User: The target is an MPN domain-containing protein from Sphingomonadales.

Target sequence: MRLAIPAGVPTPSTAGTQSGQRNHMHLNAMLLYLREQIFAHGGGNEHLHAIFLDADRGFLADRRIVSGNGTALALRMRALFTMALQIGSRSLIVAHNHPSGDCRPSVHDIAATRRMAAIAAALDIELLDHIIITPDRAYSMRAGGDL

Starting antibody Fv, numbered sequentially along each chain: VH: EVQLVQSGAEVKKPGASVKVSCKASGYDILESPMYWVRQAPGQGLEWIGEIIIPFDHRNFNEKFKSRATLTVDTSTSTAYLELSSLRSEDTAVYYCARLGLLEYWGQGTLVTVSS VL: DIQMTQSPSSLSASVGDRVTITCKASQNIYSDLAWFQQKPGKAPKGLIYSASNLQSGVPSRFSGSGSGTDFTLTISSLQPEDFATYYCQQNNFKSLTFGQGTKVEIK

In silico complex, binder last:
Amino acid sequence: MRLAIPAGVPTPSTAGTQSGQRNHMHLNAMLLYLREQIFAHGGGNEHLHAIFLDADRGFLADRRIVSGNGTALALRMRALFTMALQIGSRSLIVAHNHPSGDCRPSVHDIAATRRMAAIAAALDIELLDHIIITPDRAYSMRAGGDL
Amino acid sequence: EVQLVQSGAEVKKPGASVKVSCKASGYDILESPMYWVRQAPGQGLEWIGEIIIPFDHRNFNEKFKSRATLTVDTSTSTAYLELSSLRSEDTAVYYCARLGLLEYWGQGTLVTVSS
Amino acid sequence: DIQMTQSPSSLSASVGDRVTITCKASQNIYSDLAWFQQKPGKAPKGLIYSASNLQSGVPSRFSGSGSGTDFTLTISSLQPEDFATYYCQQNNFKSLTFGQGTKVEIK
């Protein structure tokens, strides 16, 4: 797997663990987990997965985000933020796949990501990253300068 | 091939603790949560808890939260359930499982709690 | 906690019958429901995930439907190997709950 992750991308942590010593292992483990969750339903459709974190970036929950209509990424924001508020999330990591197998973001993906970050910020929630995942690659919006 | 191989049957007295192991092979235990489920004789399935290893995160059935401990040793790919302060109603077969699209169950571990 | 209520708790059927088992959640669980089969002395075996998706290797006579609070498992033509106990299971981000089970017996 080839991965472009920006310097300073936060990793989830739990109480009593020294997070600095485990950053690389936690990051790789997170990506392995996200890939499995997204591709559990096959790579032929676009799936969105979210990791919900507390104010200290501690893990609260993760969920596949559905709109009920199978619509584009941008239309799933309402479902995403409904869940974030219900969970009490203070920061988010989101990931989706491209059925094409190309992890490069479209102009539309970049615009939707920035709108998502703006909505999150208005709700006092930080969008930490948006990751595009394929079976063998990943693209970080934050590392790529698109967030 | 994916396997979840559990430790052997245990006989315990009330008030003791039991630690059941679950060794995973054929997949990376970081990929998915590990679930623990039990079944008392003649009864249905009961969720004990889960561990999400990449996040060092645990969810518990409230019934067991004060008595159950879930751990993992990643170097041996082995998950553990420890249940303390055993009672006779804890007599059950205990399963580890990976659930969801890719599903696998351990063979079960019978824990008998008797005086 | 979310309660999962299966109906019926048991039923008798003949080979070739259409069997329907229902599962009701005490609150909205969207499509976060799975169905399991268990034979005596064996670990459970998953049949359906996400309400309607067939697990790999599960015969097409099994199907799942529903969303929200009301879910159904259907066996279109019962086979001798299908006599077992069936469980529904929900998983939300806080808890996981099994239904009480439905025993399908030969008539």

Expert: All structures and binding effects here come from computation, not measurement.

User: VH Pro54, in CDR-H2, rests against the target's helical Ala29 and Tyr33. Would P54V improve on the starting design?

Expert: Yes, a predicted improvement, making this the current lead. Valine keeps both contacts, while VH His57 loses a hydrogen bond to the backbone of target Phe59. Valine may suit this nonpolar surface better, but the contacts alone don't explain the gain.

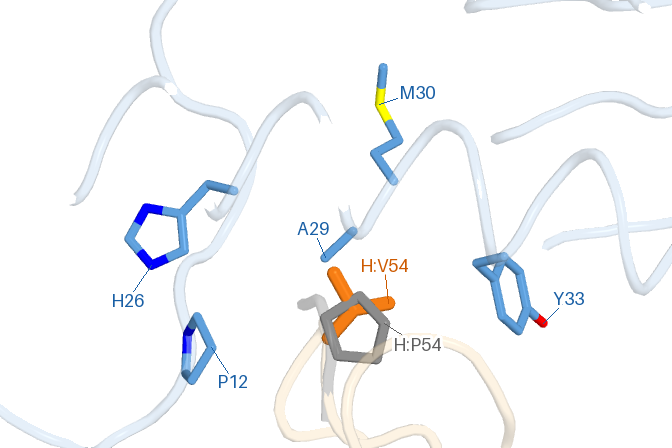
VH P54V beside target Ala29 and Tyr33, with the old side chain gray, the new one orange and target residues blue. In every panel, a dashed line is a polar contact in that particular model; only those that persist from model to model count as bonds in the text.

User: Nearby VH Ile52 also meets target Tyr33. Does I52T outperform the current lead?

Expert: No, it is predicted to underperform. Threonine still reaches Tyr33, but is smaller and more polar, so it probably covers the aromatic ring less well.

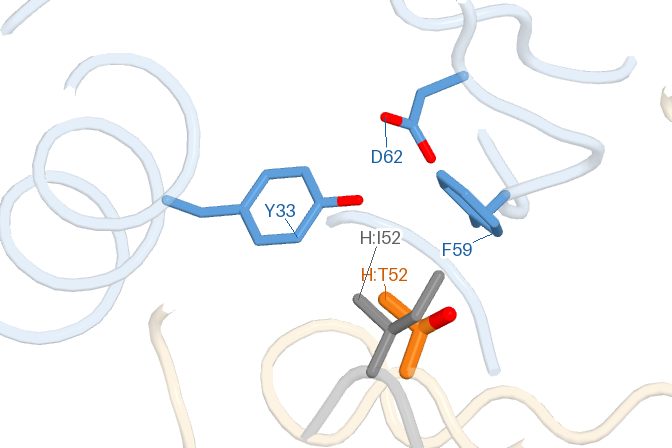
VH I52T with target Tyr33 and Phe59.

User: In the same loop, VH Asp56 grazes target Ser13, and VH His57 lies against target Phe59. Does binding get worse or better with D56N and H57Y?

Expert: Most likely neither, by prediction, so the lead stands. The pose shifts: VH Asn56 brushes target Ala15 and Asn23, and VH Tyr57 keeps the Phe59 contact, suggesting either ring can serve. VH Phe55 adds target Met25 and VL Asp32 pairs with target Arg63, without net benefit.

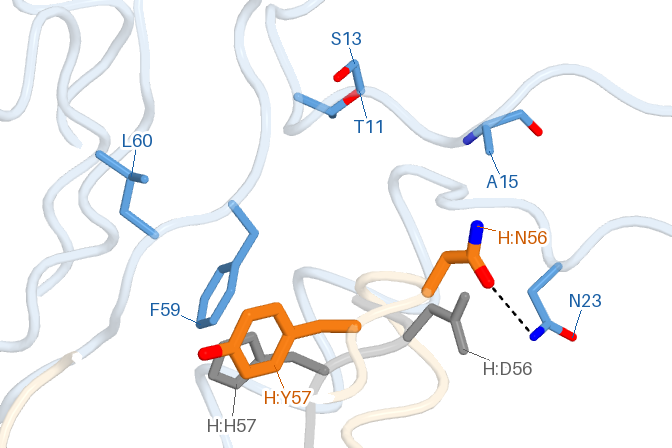
VH D56N and H57Y with target Ser13, Ala15, Asn23 and Phe59.

User: VL Asp32, in CDR-L1, forms a salt bridge with target Arg64, and VL Ser50, in CDR-L2, hydrogen-bonds to target His41. Would D32L with S50V loosen the grip?

Expert: Yes, the predicted grip loosens sharply, and no reliable binding arrangement emerges. Nonpolar side chains cannot make either bond, which probably explains it, though the two swaps' shares are unknown.

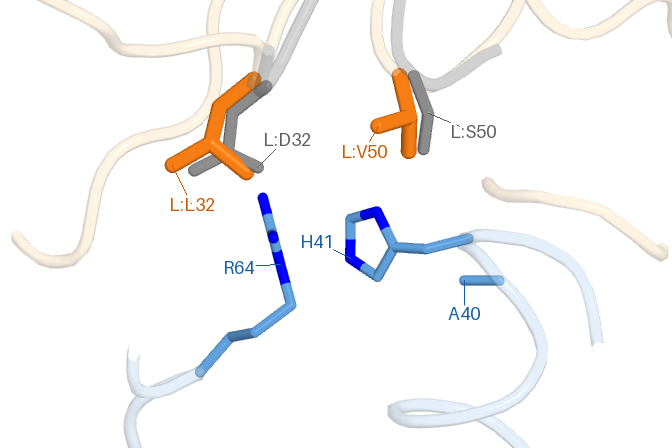
VL D32L and S50V overlaid on the earlier pose, with target His41 and Arg64.

User: VL Ser31, in CDR-L1, has no consistent partner, while VL Phe93, in CDR-L3, leans on target Arg63. With S31D and F93L, does the antibody hold on as well?

Expert: Yes, and even better in the prediction, so both swaps enter the current lead. In a shifted pose, VL Asp31 lightly touches Arg63, VL Leu93 meets target Arg63, Met83 and Ile87, and VL Lys94 also reaches Ile87. An acid near arginine and a more flexible hydrophobic side chain could each help, but neither is tested alone.

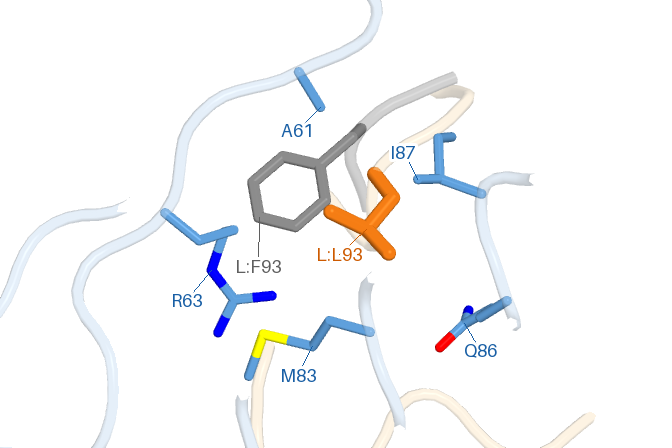
VL F93L with target Arg63, Met83 and Ile87, the old binder overlaid on the new pose.

User: VH Pro33, in CDR-H1, contacts target Tyr33, and VH Leu102, in CDR-H3, contacts target Ala40. Do P33I and L102F cost affinity?

Expert: No, predicted affinity rises, and this becomes the current lead. The pose moves, with VH Ile33 still against Tyr33 and VH Phe102 now against target Glu36. VH Phe55 gains target Met30, VH Leu101 gains Glu36, and VL Tyr30 gains target Val66. Meanwhile, VH Asp28 leaves target Leu32, and VH Glu31 loses its Glu36 contact and a hydrogen bond to target Gln37. The larger side chains may together fit the helix better, and separating two glutamates may ease repulsion.

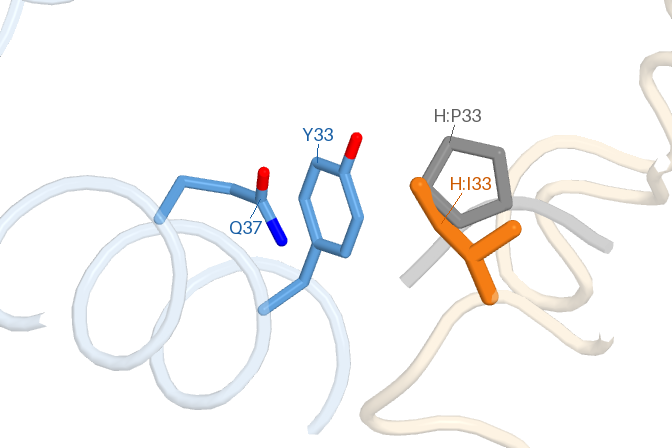
VH P33I with target Tyr33 and Gln37.

User: VH Glu103, in CDR-H3, makes no lasting contact, and VL Tyr30, in CDR-L1, has that Val66 contact. Would E103S with Y30D improve the current lead?

Expert: No, it is predicted to be a lateral change and isn't kept. VH Ser103 also lacks a partner, and VL Asp30 only skims target Arg64 and Val66. The tyrosine may contribute little, or attraction to Arg64 may offset its loss.

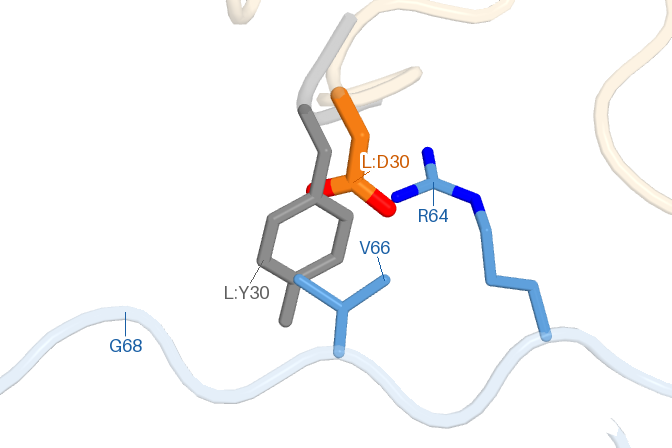
VL Y30D with target Arg64 and Val66.

User: VH Phe55, in CDR-H2, nestles among target Met30, Tyr33, Ile51 and Phe59. Does F55D outperform the current lead?

Expert: No, it underperforms badly in the prediction, with no dependable pose. This lone swap replaces a large ring with a small charged group. It probably both empties a hydrophobic pocket and puts a charge where water can scarcely stabilize it.

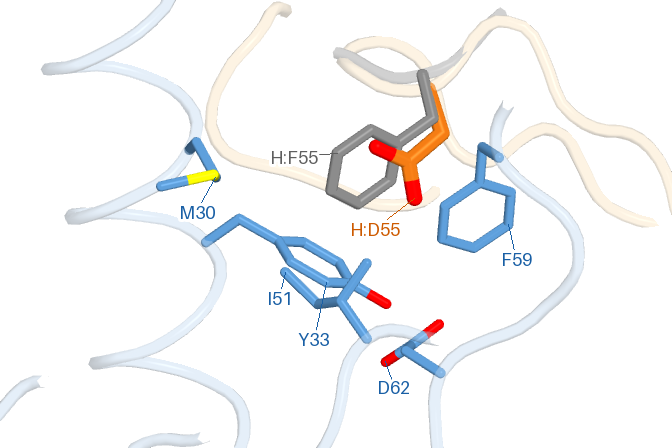
VH F55D overlaid on the earlier pose, with target Met30, Tyr33, Ile51 and Phe59.

User: VL Asn92, in CDR-L3, has no stable target contact in the current lead. Is binding worse or better with N92T?

Expert: Most likely neither, as modelled, so asparagine stays. Threonine finds no partner either, which may explain the tolerance. Elsewhere, VL Lys94 gains a hydrogen bond to target Gln37 and a salt bridge with target Asp62, while VH Val54 loses target Met30.

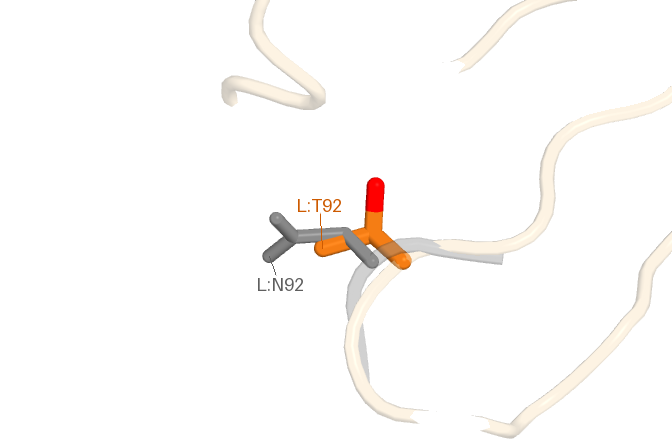
VL N92T, with no target residue close enough to draw.

User: VH Leu101, in CDR-H3, sits against target Glu36, Phe39 and Ala40. VL Leu96, in CDR-L3, has no regular contact. Would L101R with L96S loosen the grip?

Expert: Yes, the modelled grip loosens. VH Arg101 only brushes Phe39 and Ala40, and VL Ser96 remains unpartnered. VH Val54 also loses target Met30, and VH Phe102 loses Glu36. Arginine probably suits this largely nonpolar spot poorly, though the VL swap could matter indirectly.

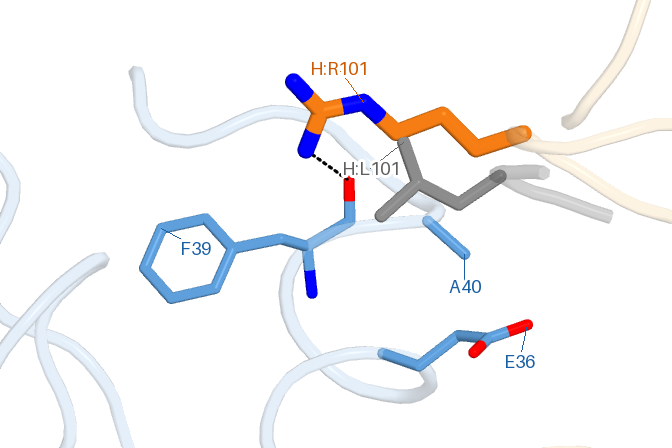
VH L101R with target Glu36, Phe39 and Ala40.

User: VH Arg98, in CDR-H3, forms a salt bridge with target Glu36. VL Asn53, in CDR-L2, grazes target Ala40 and His41. With R98L and N53E, does the antibody hold on as well?

Expert: No, it is predicted to hold on far less well. VH Leu98 has no steady partner, and VL Glu53 just reaches target His41 and Asn45. In the altered pose, VH Tyr27 and Ser32 hydrogen-bond to Glu36 and VH Leu30 meets target Ala29, but VH Val54 and Phe55 lose target Met30, and VH Phe102 loses Glu36. The missing salt bridge is the likeliest cause, though it isn't isolated.

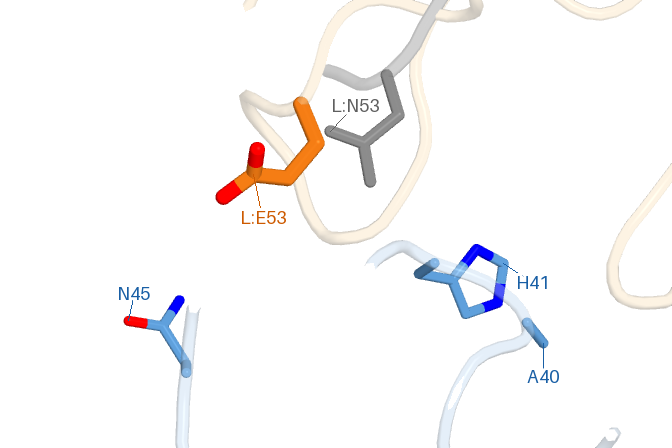
VL N53E with target Ala40, His41 and Asn45.

User: VH Ile33 contacts target Tyr33, and VH Leu101 spans target Glu36, Phe39 and Ala40. Does reverting with I33P, alongside L101R, cost affinity?

Expert: Yes, predicted affinity falls. The pose shifts, with VH Pro33 keeping Tyr33 and VH Arg101 retaining only Ala40. VL Asp31 loses its hydrogen bond to target His41, and VL Tyr49 and Ser50 lose their hold on Ala40. Both designs with Arg101 fare worse, suggesting leucine fits better, but each carries a second swap.

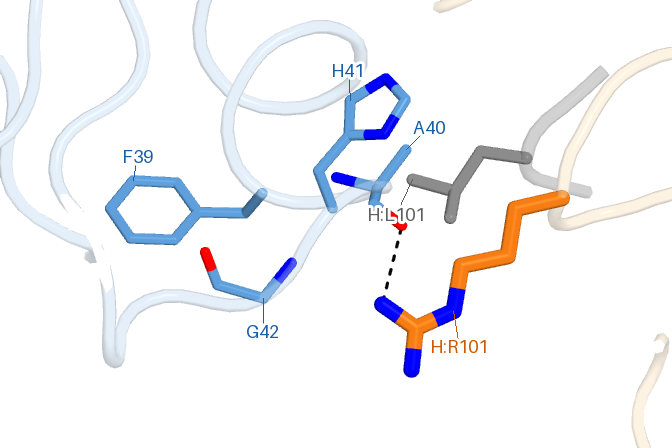
VH L101R with target Phe39, Ala40 and His41, the old binder overlaid on the new pose.

User: VH Leu30, in CDR-H1, skims target Ala29, while VH Val54 meets target Ala29, Met30 and Tyr33. Would L30T with V54T improve the current lead?

Expert: No, a large predicted setback, leaving no trustworthy pose. Threonine resembles valine in shape, so its hydroxyl may be unwelcome on this nonpolar patch. Losing the leucine could also contribute.

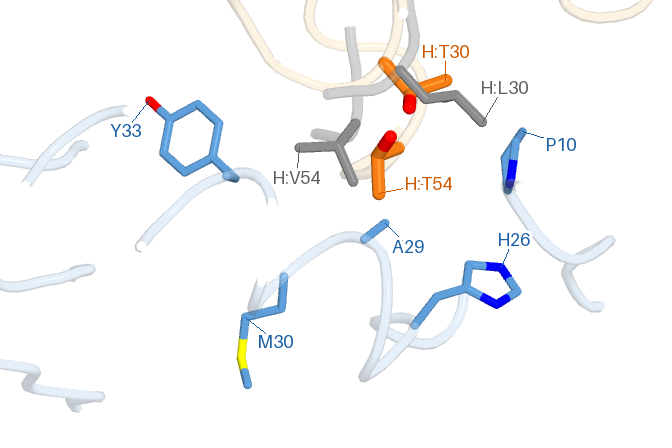
VH L30T and V54T with target Ala29, Met30 and Tyr33.

User: VH Glu31, in CDR-H1, lies against target Leu32. VL Asp31 hydrogen-bonds to target His41 and forms a salt bridge with target Arg64. Does E31K with D31G outperform the current lead?

Expert: No, it is predicted to underperform greatly, and its placement is uncertain. Glycine cannot make either of the aspartate's bonds, a plausible cause, but the VH charge reversal may share responsibility.

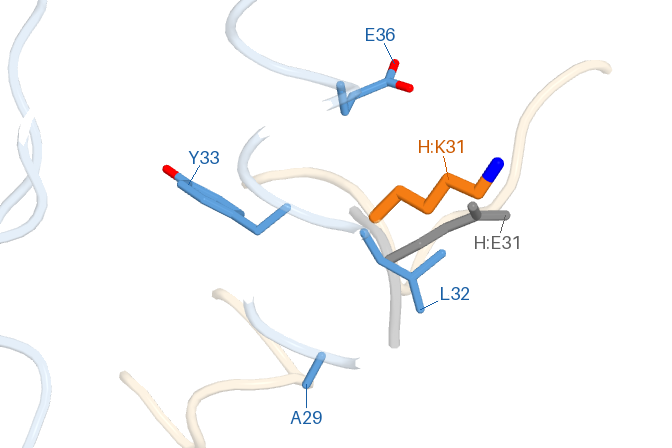
VH E31K with target Ala29, Leu32, Tyr33 and Glu36.

User: Which design is best overall, and what does this target want?

Expert: The best carries VH P33I, P54V and L102F with VL S31D and F93L. Its modelled interface is confident, and its predicted binding is far better than the start's.

Final sequences: VH: EVQLVQSGAEVKKPGASVKVSCKASGYDILESIMYWVRQAPGQGLEWIGEIIIVFDHRNFNEKFKSRATLTVDTSTSTAYLELSSLRSEDTAVYYCARLGLFEYWGQGTLVTVSS VL: DIQMTQSPSSLSASVGDRVTITCKASQNIYDDLAWFQQKPGKAPKGLIYSASNLQSGVPSRFSGSGSGTDFTLTISSLQPEDFATYYCQQNNLKSLTFGQGTKVEIK

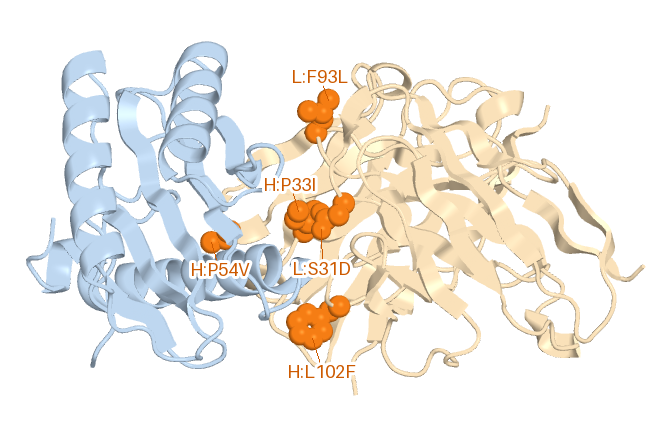
The final complex, with the target pale blue, the binder pale orange and side chains that differ from the start as orange spheres.

The predictions favor hydrophobic cover for the target's Ala29, Met30, Tyr33, Ile51 and Phe59: a large ring at VH Phe55, flanked by aliphatic VH Ile33, Ile52 and Val54. Further along the target's helix, they favor nonpolar VH Leu101 and Phe102 around Glu36, Phe39 and Ala40, with positive VH Arg98 pairing with Glu36. Target His41 and Arg64 suit polar partners, namely acidic VL Asp31 and Asp32 and the hydroxyl of VL Ser50.

VH positions 56, 57 and 103 and VL positions 30 and 92 appear to tolerate the swaps tried. The evidence for single positions is clearest at VH 52, 54 and 55, since most other swaps come in pairs. Overall, the predictions favor avoiding polar or charged replacements at the hydrophobic core contacts, and avoiding swaps that strip the charged and hydrogen-bonding partners from target Glu36, His41 and Arg64.